The binder covers a helical patch and its neighboring loops on the enhanced intracellular survival protein domain-containing protein of Azospirillum thermophilum. This surface is largely nonpolar in the middle, with an arginine on either side.

Target sequence: MLRIVDVRRALAVRGYPRDLSGRLVIAVTDPLLAHNTGRFAVEVTNGCAGIGKVGDEEPAGLTLGIASLASLYSGHTGVLRLQQTGLLHGEPASITLAARLFHNGYPWMTDRF

Starting minibinder, 73 residues: SNEEEREFDEMLEKYVPVLVKAGKLSKEELREKYKEFEKLFNEFKKKFPGDSKRVRSYIEDLEEIEAMFKELL

This is the structural model for those sequences.
């Protein structure tokens, strides 16, 4: 199982759709690494994301645990499947945006280091 | 700006909310939505028959939606 050690960096280095401009706040819980717990605003333009940690002033569009985020990030499980099994929560519009953001066809590990 | 990405996004906008709210729909309503989805998905596949990695990934995501409809019905 993939273990995300830095949510902010993982989300920032991933590729995203070039025609998508959007903002999604993701509330992540990591019981092991406190710096991964929090609200992360994913702001996407032109295939790239700016990631900032935000407070409670902005509602979260998605809520999930770190293991579910790892599954989503790796492409192991899609956002819809996570939602239907109760491992991810969000309103339909936020789920739709997340399905585009984490679409499996965008390279997140294409550089073959 | 890619036509296939725009059409993929439109399909997600239309059918992701249906699946998220599926527990609030009757089986009859789900069958109606599934028929609409299958027609549009078949049209998508005919319109974008390419071998590109991107088009294949769009088809894979839409196949997941198709599978979810089938599981509910």
């Amino acid at each position: 199982m993939l273990r995300i050690v830095d949510v902010r960096r993982a989300l920032a280095v991933r590729g995203y759709p070039r025609d998508l401009s959007g903002r999604l706040v993701i509330a992540v819980t990591d019981p092991l690494l406190a710096h991964n717990t929090g609200r992360f605003a994913v702001e996407v333009t032109n295939g790239c994301a700016g990631i900032g940690k935000v407070g409670d002033e902005e509602p979260a569009g998605l809520t999930l645990g770190i293991a579910s985020l790892a599954s989503l990030y790796s492409g192991h499980t899609g956002v819809l499947r996570l939602q239907q099994t109760g491992l991810l929560h969000g309103e339909p519009a936020s789920i739709t945006l997340a399905a585009r953001l984490f679409h499996n066809g965008y390279p997140w590990m294409t550089d073959r280091f | 700006s890619n036509e296939e990405e725009r059409e993929f996004d439109e399909m997600l906008e239309k059918y992701v909310p249906v699946l998220v709210k599926a527990g609030k729909l009757s089986k009859e309503e789900l069958r109606e939505k599934y028929k609409e989805f299958e027609k549009l998905f078949n049209e998508f596949k005919k319109k974008f028959p390419g071998d590109s990695k991107r088009v294949r990934s769009y088809i894979e995501d839409l196949e997941e939606i198709e599978a979810m409809f089938k599981e509910l019905l």

All structures and binding outcomes here come from prediction, not measurement.

Binder helix 1 initially lays Leu12, Val16 and Val20 across a stretch that includes target Leu80, Pro92, Ile95, Thr96 and Ala99, while binder Asp9 pairs with target Arg100. Binder helix 3 runs from target His103 to target Arg81. Each variant mutates the working design, meaning the best binder so far, and is compared with it.

## Variant 1: Val16Glu, Ser57Glu, Asp61Asn

With Val16Glu, Ser57Glu and Asp61Asn, the predicted interaction loses much of its strength. Val16 lay against target Leu80, Ile95 and Thr96, while Ser57 and Asp61 hydrogen-bonded to target His103. The variant cannot be placed reliably. Burying a charge at position 16 is a plausible cause, though it is not tested alone.

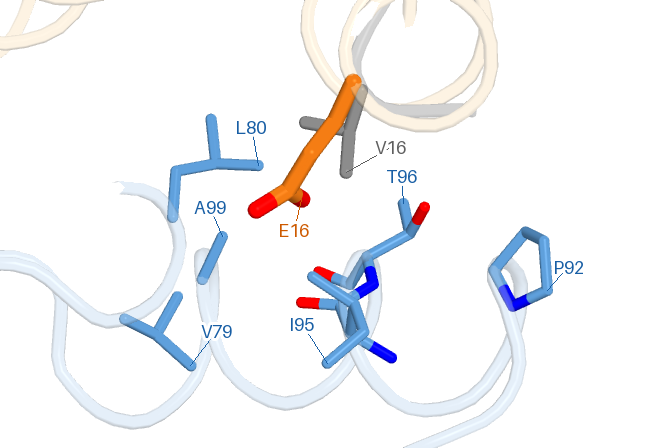
Val16Glu overlaid on the earlier pose near target Leu80, Ile95 and Thr96, with the old side chain gray, the new one orange and target residues blue. The close-ups each come from a single predicted structure, whose polar contacts are dashed; a bond that most other predictions lack is treated as absent in the text.

## Variant 2: Leu12Tyr, Glu13Tyr, Lys21Arg

Put simply, Leu12Tyr, Glu13Tyr and Lys21Arg are predicted to make the binder stick far less tightly. The original residues touched target Ala99 and Arg100, Thr96, and Pro92, respectively. No dependable binding arrangement emerges, perhaps because two bulky rings crowd the target helix.

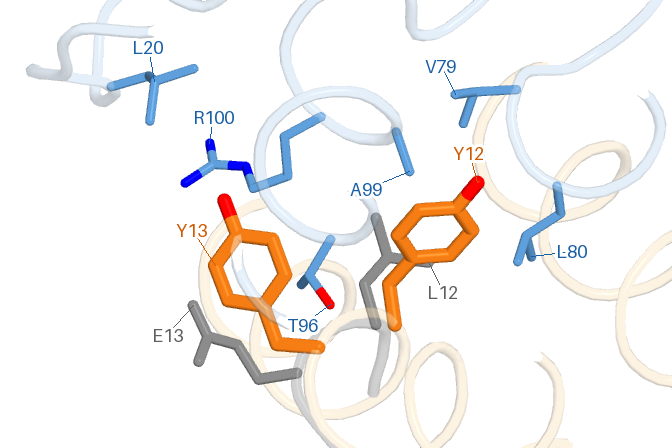
Leu12Tyr and Glu13Tyr overlaid on the earlier pose near target Thr96, Ala99 and Arg100.

## Variant 3: Phe8Leu

Phe8Leu is flagged for a possible gain in predicted affinity. The phenylalanine rested on target His103, whereas leucine has no consistent partner. Binder Glu13 gains a salt bridge to target Arg100, and binder Val16 reaches target Ala99. Binder Glu5 also moves away from the like charge of target Asp19. The smaller side chain may let helix 1 settle better. Phe8Leu enters the working design.

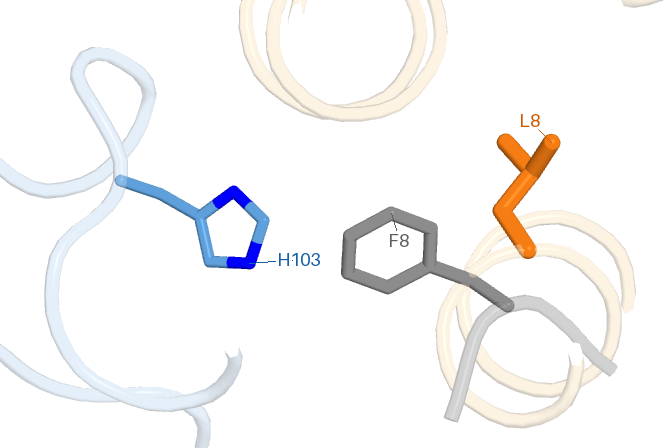
Phe8Leu beside target His103.

## Variant 4: Val16Ile

Val16Ile is strongly unfavorable for modelled binding. Isoleucine keeps valine's contacts with target Leu80 and Thr96 but loses Ile95 and Ala99. Since both side chains are nonpolar and branched, the likely problem is fitting an extra carbon into a snug site.

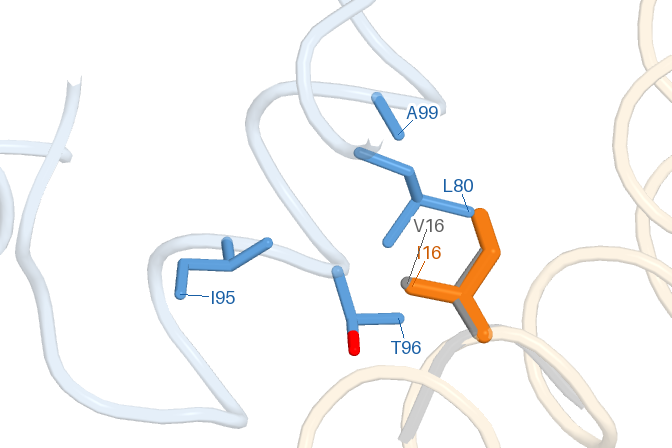
Val16Ile among target Leu80, Ile95, Thr96 and Ala99.

## Variant 5: Pro17Ala

The Pro17Ala variant's computed interaction is far weaker than the working design's. The binder shifts, moving position 17 from target Thr96 to Pro92. Binder Asp9 and Leu12 lose their packing against target Arg100, and binder Glu5 loses its hydrogen bond to target Tyr106. Alanine usually suits a helix, but new contacts around target Pro92 and Ala93 apparently fail to repay these losses.

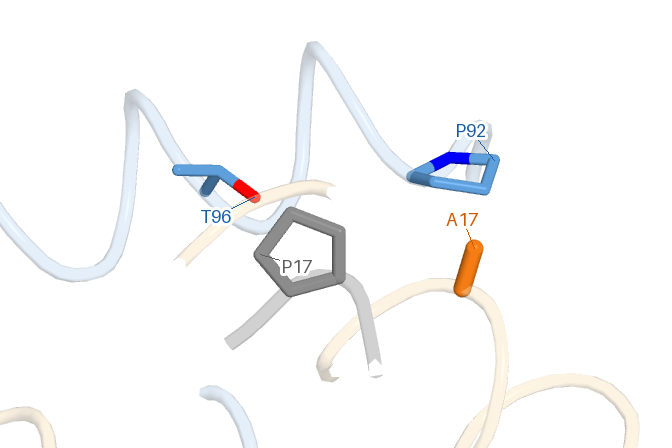
Pro17Ala beside target Pro92 and Thr96.

## Variant 6: Glu71Arg

With Glu71Arg, the binder is expected to stick about as tightly as before. The salt bridge to target Arg81 disappears, and the new arginine finds no lasting partner. That pair may contribute little, as is common for salt bridges exposed to water. The working design keeps Glu71.

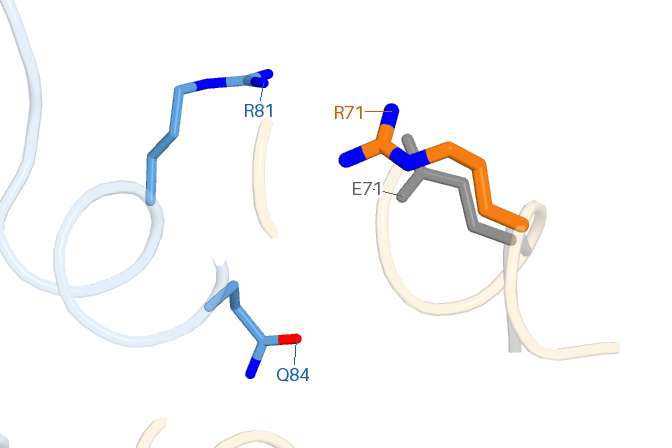
Glu71Arg near target Arg81 and Gln84.

## Variant 7: Arg6Lys, Val16Asp, Asp61Asn

Arg6Lys, Val16Asp and Asp61Asn are flagged for a possible large loss of predicted affinity. Arg6 paired with target Asp19, Val16 filled the nonpolar center, and Asp61 bonded to target His103. The variant's placement is uncertain. Charge at position 16 is again suspect, but both variants carrying it also contain Asp61Asn.

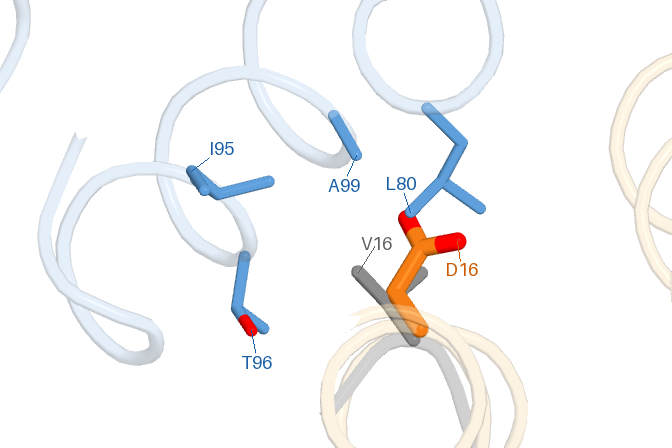
Val16Asp overlaid on the earlier pose among target Leu80, Ile95, Thr96 and Ala99.

## Variant 8: Glu5Gly, Arg6Leu, Glu13Gln

Together, Glu5Gly, Arg6Leu and Glu13Gln are unfavorable for predicted binding. Glycine gives up the hydrogen bond to target Tyr106. Leu6 and Gln13 still touch target Asp19 and Arg100, respectively, but cannot form the former salt bridges. Lost charge pairing and a more flexible helix could both contribute.

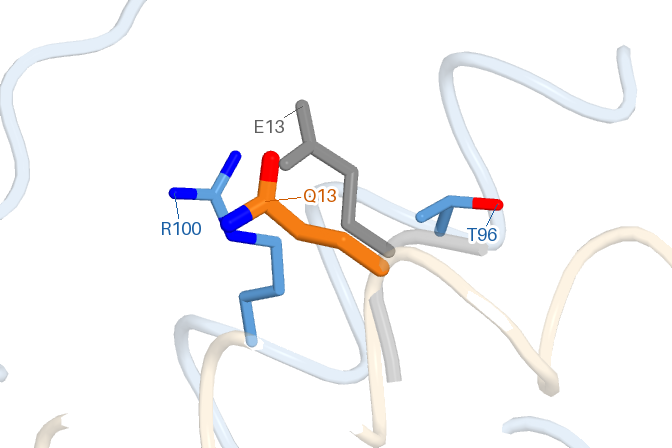
Glu13Gln near target Thr96 and Arg100.

## Variant 9: Arg54Met, Tyr58Val, Asp61Tyr

With Arg54Met, Tyr58Val and Asp61Tyr, the modelled interaction weakens sharply. Position 54 keeps target Gly105 but loses Tyr106, and position 58 no longer reaches target His103. The new Tyr61 touches that histidine and hydrogen-bonds to the backbone of target Ala99, seemingly without making up the difference.

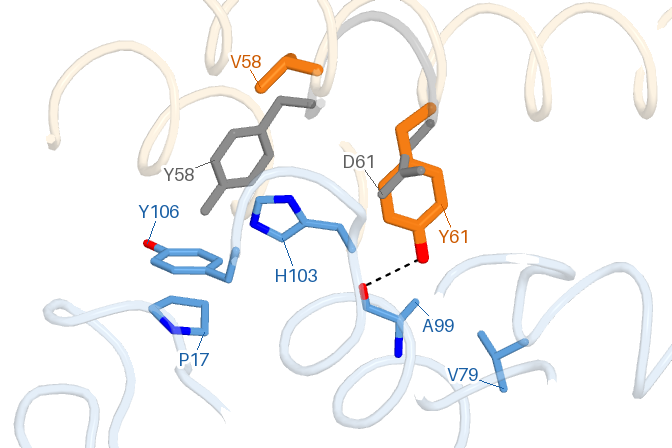
Asp61Tyr and Tyr58Val near target Ala99, His103 and Tyr106.

## Variant 10: Tyr58Ser

Tyr58Ser alone is predicted to make the binder hold on far less tightly. Tyrosine leaned against target His103, while the short serine makes no sustained contact. This suggests that the ring provides important packing, and its removal may also have hurt variant 9.

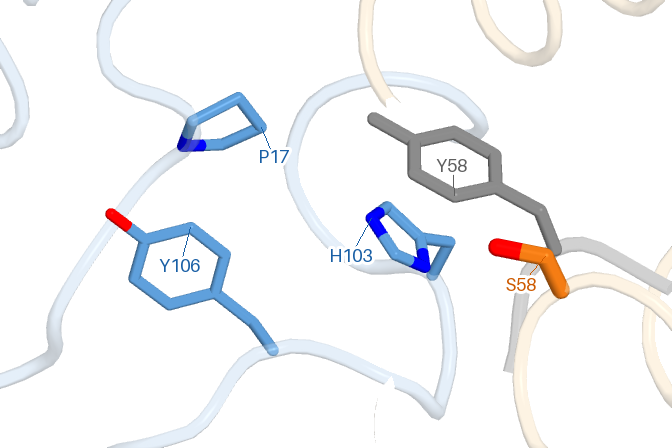
Tyr58Ser near target His103 and Tyr106.

## Variant 11: Leu12Phe

Leu12Phe raises a flag for a possible steep drop in computed affinity. Leucine touched target Arg100, and phenylalanine additionally reaches Ala99 and His103. However, binder Glu5 and Ser57 lose hydrogen bonds to target Tyr106 and Gly105, and Glu5 approaches negatively charged target Asp19. The ring seems to gain contact at its neighbors' expense.

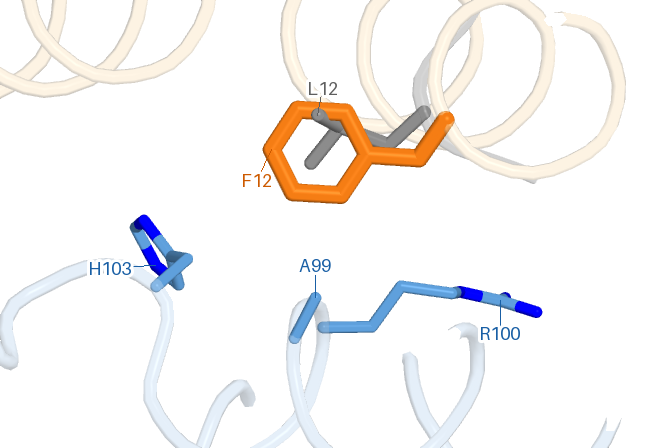
Leu12Phe beside target Ala99, Arg100 and His103.

## Variant 12: Pro17Ala, Ser57Met, Asp61Leu

The combination of Pro17Ala, Ser57Met and Asp61Leu is favorable for predicted binding. Ser57 had hydrogen-bonded to the backbone of target Asn104 and Gly105, and Asp61 to target His103. The binder now shifts, setting Met57 against target Arg100 and His103, Leu61 against target Ala99, and Ala17 against target Pro92. Binder Glu5 gains a salt bridge to target Arg100.

Pro17Ala alone fared badly, so the nonpolar pair on helix 3 probably supplies packing that makes a shift worthwhile, although their separate contributions are unknown. All three mutations join Phe8Leu in the working design.

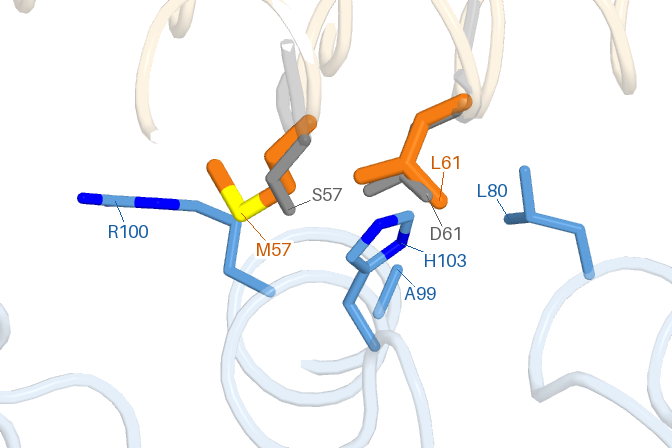
Asp61Leu and Ser57Met near target Ala99, Arg100 and His103, with the old binder overlaid on the new pose.

## Variant 13: Lys21Tyr

The Lys21Tyr variant roughly keeps the predicted strength of the working design. Lysine had no regular partner, whereas tyrosine hydrogen-bonds to target Glu91 and touches Pro92. These peripheral contacts appear to add little, and Lys21 stays.

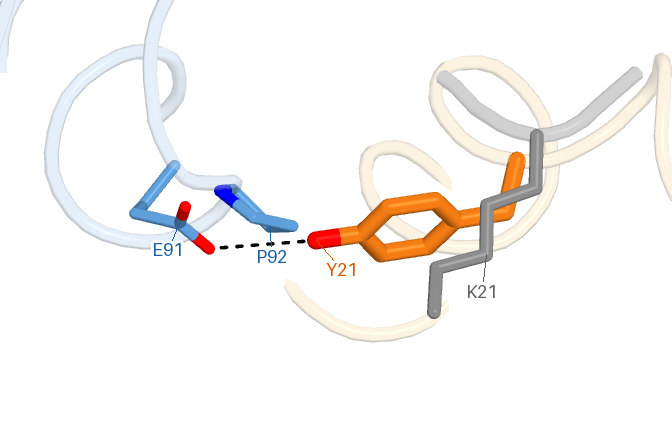
Lys21Tyr beside target Glu91 and Pro92.

## Variant 14: Met57Lys, Tyr58Phe, Glu60Tyr

Met57Lys, Tyr58Phe and Glu60Tyr are expected to loosen the binder's grip greatly. Lys57 pairs with target Asp19 but puts positive charge beside target Arg100, where methionine had nestled. Phe58 still touches that arginine but lacks the hydroxyl to hydrogen-bond with it. Tyr60 stays against target His103 without glutamate's hydrogen bond. Any of these changes could matter.

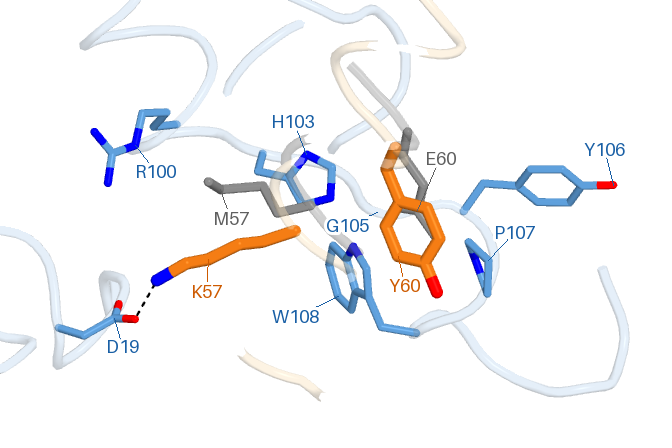
Glu60Tyr and Met57Lys near target Asp19, Arg100, His103 and Gly105.

## Variant 15: Arg54His, Glu60Val, Leu61Ile

Arg54His, Glu60Val and Leu61Ile are flagged for a possible large fall in modelled affinity. At position 54, a salt bridge to target Asp19 becomes a hydrogen bond, and position 60 lets go of target His103. Ile61 retains target Ala99 and adds Arg100, but binder Glu5 loses its salt bridge to that arginine. A weaker polar network may explain the result.

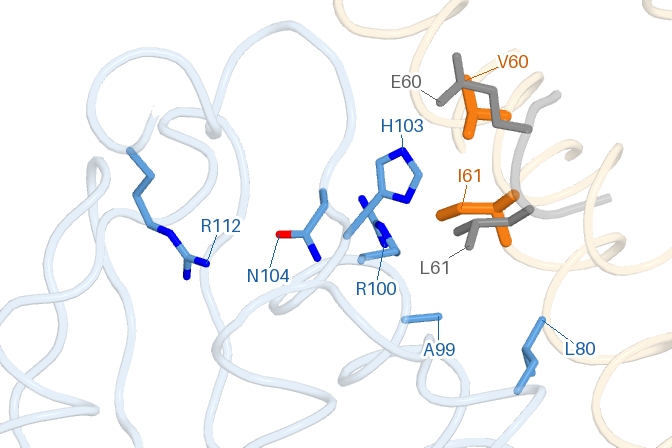
Leu61Ile and Glu60Val near target Ala99, Arg100 and His103.

## Variant 16: Val20Thr, Glu60Asn, Leu61Lys

Val20Thr, Glu60Asn and Leu61Lys are jointly very unfavorable for computed binding. The replaced residues met target Gln83, His103 and Ala99, respectively. No trustworthy complex is available to explain the loss, though lysine would be a poor chemical match for the nonpolar spot that leucine occupied.

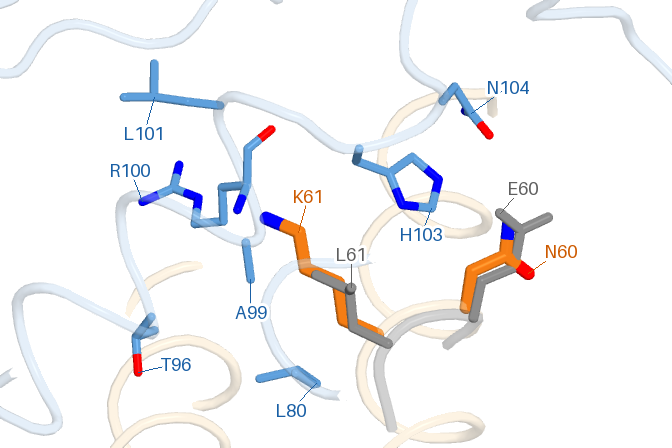
Leu61Lys and Glu60Asn overlaid on the earlier pose near target Ala99, Arg100 and His103.

## Variant 17: Glu5Arg, Ala17Val, Leu61Phe

With Glu5Arg, Ala17Val and Leu61Phe, the predicted interaction falls far below that of the working design. Glu5 paired with target Arg100, while Ala17 and Leu61 fitted against target Pro92 and Ala99. The new arrangement is unresolved, so charge repulsion and crowding are only plausible explanations.

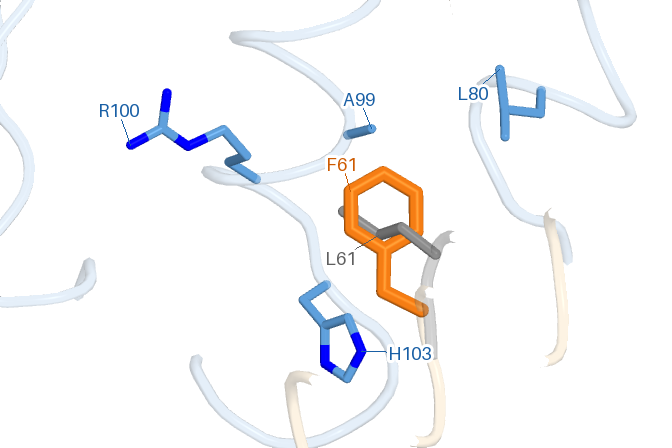
Leu61Phe near target Leu80, Ala99, Arg100 and His103.

## The final design and what the target favors

The best design overall is variant 12, carrying Phe8Leu, Pro17Ala, Ser57Met and Asp61Leu. It is predicted to bind far better than the starting binder, and its interface is modelled with confidence.

Final sequence: SNEEERELDEMLEKYVAVLVKAGKLSKEELREKYKEFEKLFNEFKKKFPGDSKRVRMYIELLEEIEAMFKELL

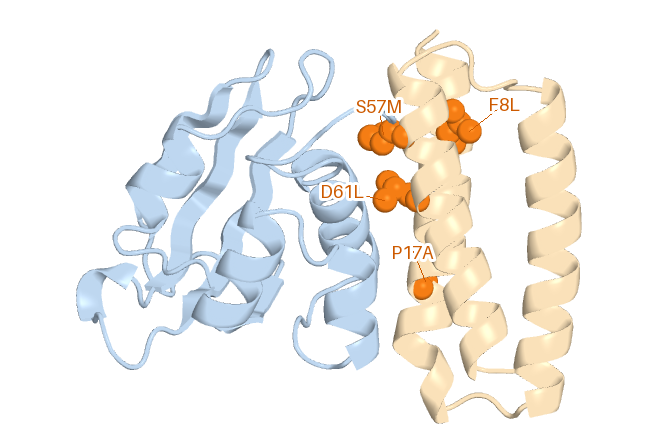
The whole final complex, with the target pale blue, the binder pale orange and side chains that differ from the start as orange spheres.

The predictions favor closely fitted nonpolar side chains in the center. Binder Leu12 meets target Thr96, Val16 meets target Pro92 and Ile95, and Ile65 and Met68 cover target Leu80. Binder Met57 and Leu61 extend this packing over target Ala99, Arg100 and His103, and are favored as a set with a small Ala17.

Around that center, they favor complementary polar groups: acidic Glu5 and Asp9 and the ring and hydroxyl of Tyr58 for target Arg100, basic Arg54 for target Asp19, and Glu60 for target His103. Support for these comes mostly from contacts and combined mutations. Binder positions 21 and 71 tolerate the substitutions tried.

The predictions argue against extra bulk at binder positions 12 and 16, removing the ring at 58, and introducing Ala17 alone, and they prefer leucine to phenylalanine at 8. Less directly, they discourage introducing charge at 16, 57 or 61. An added contact is worth little if it disturbs the fit around it.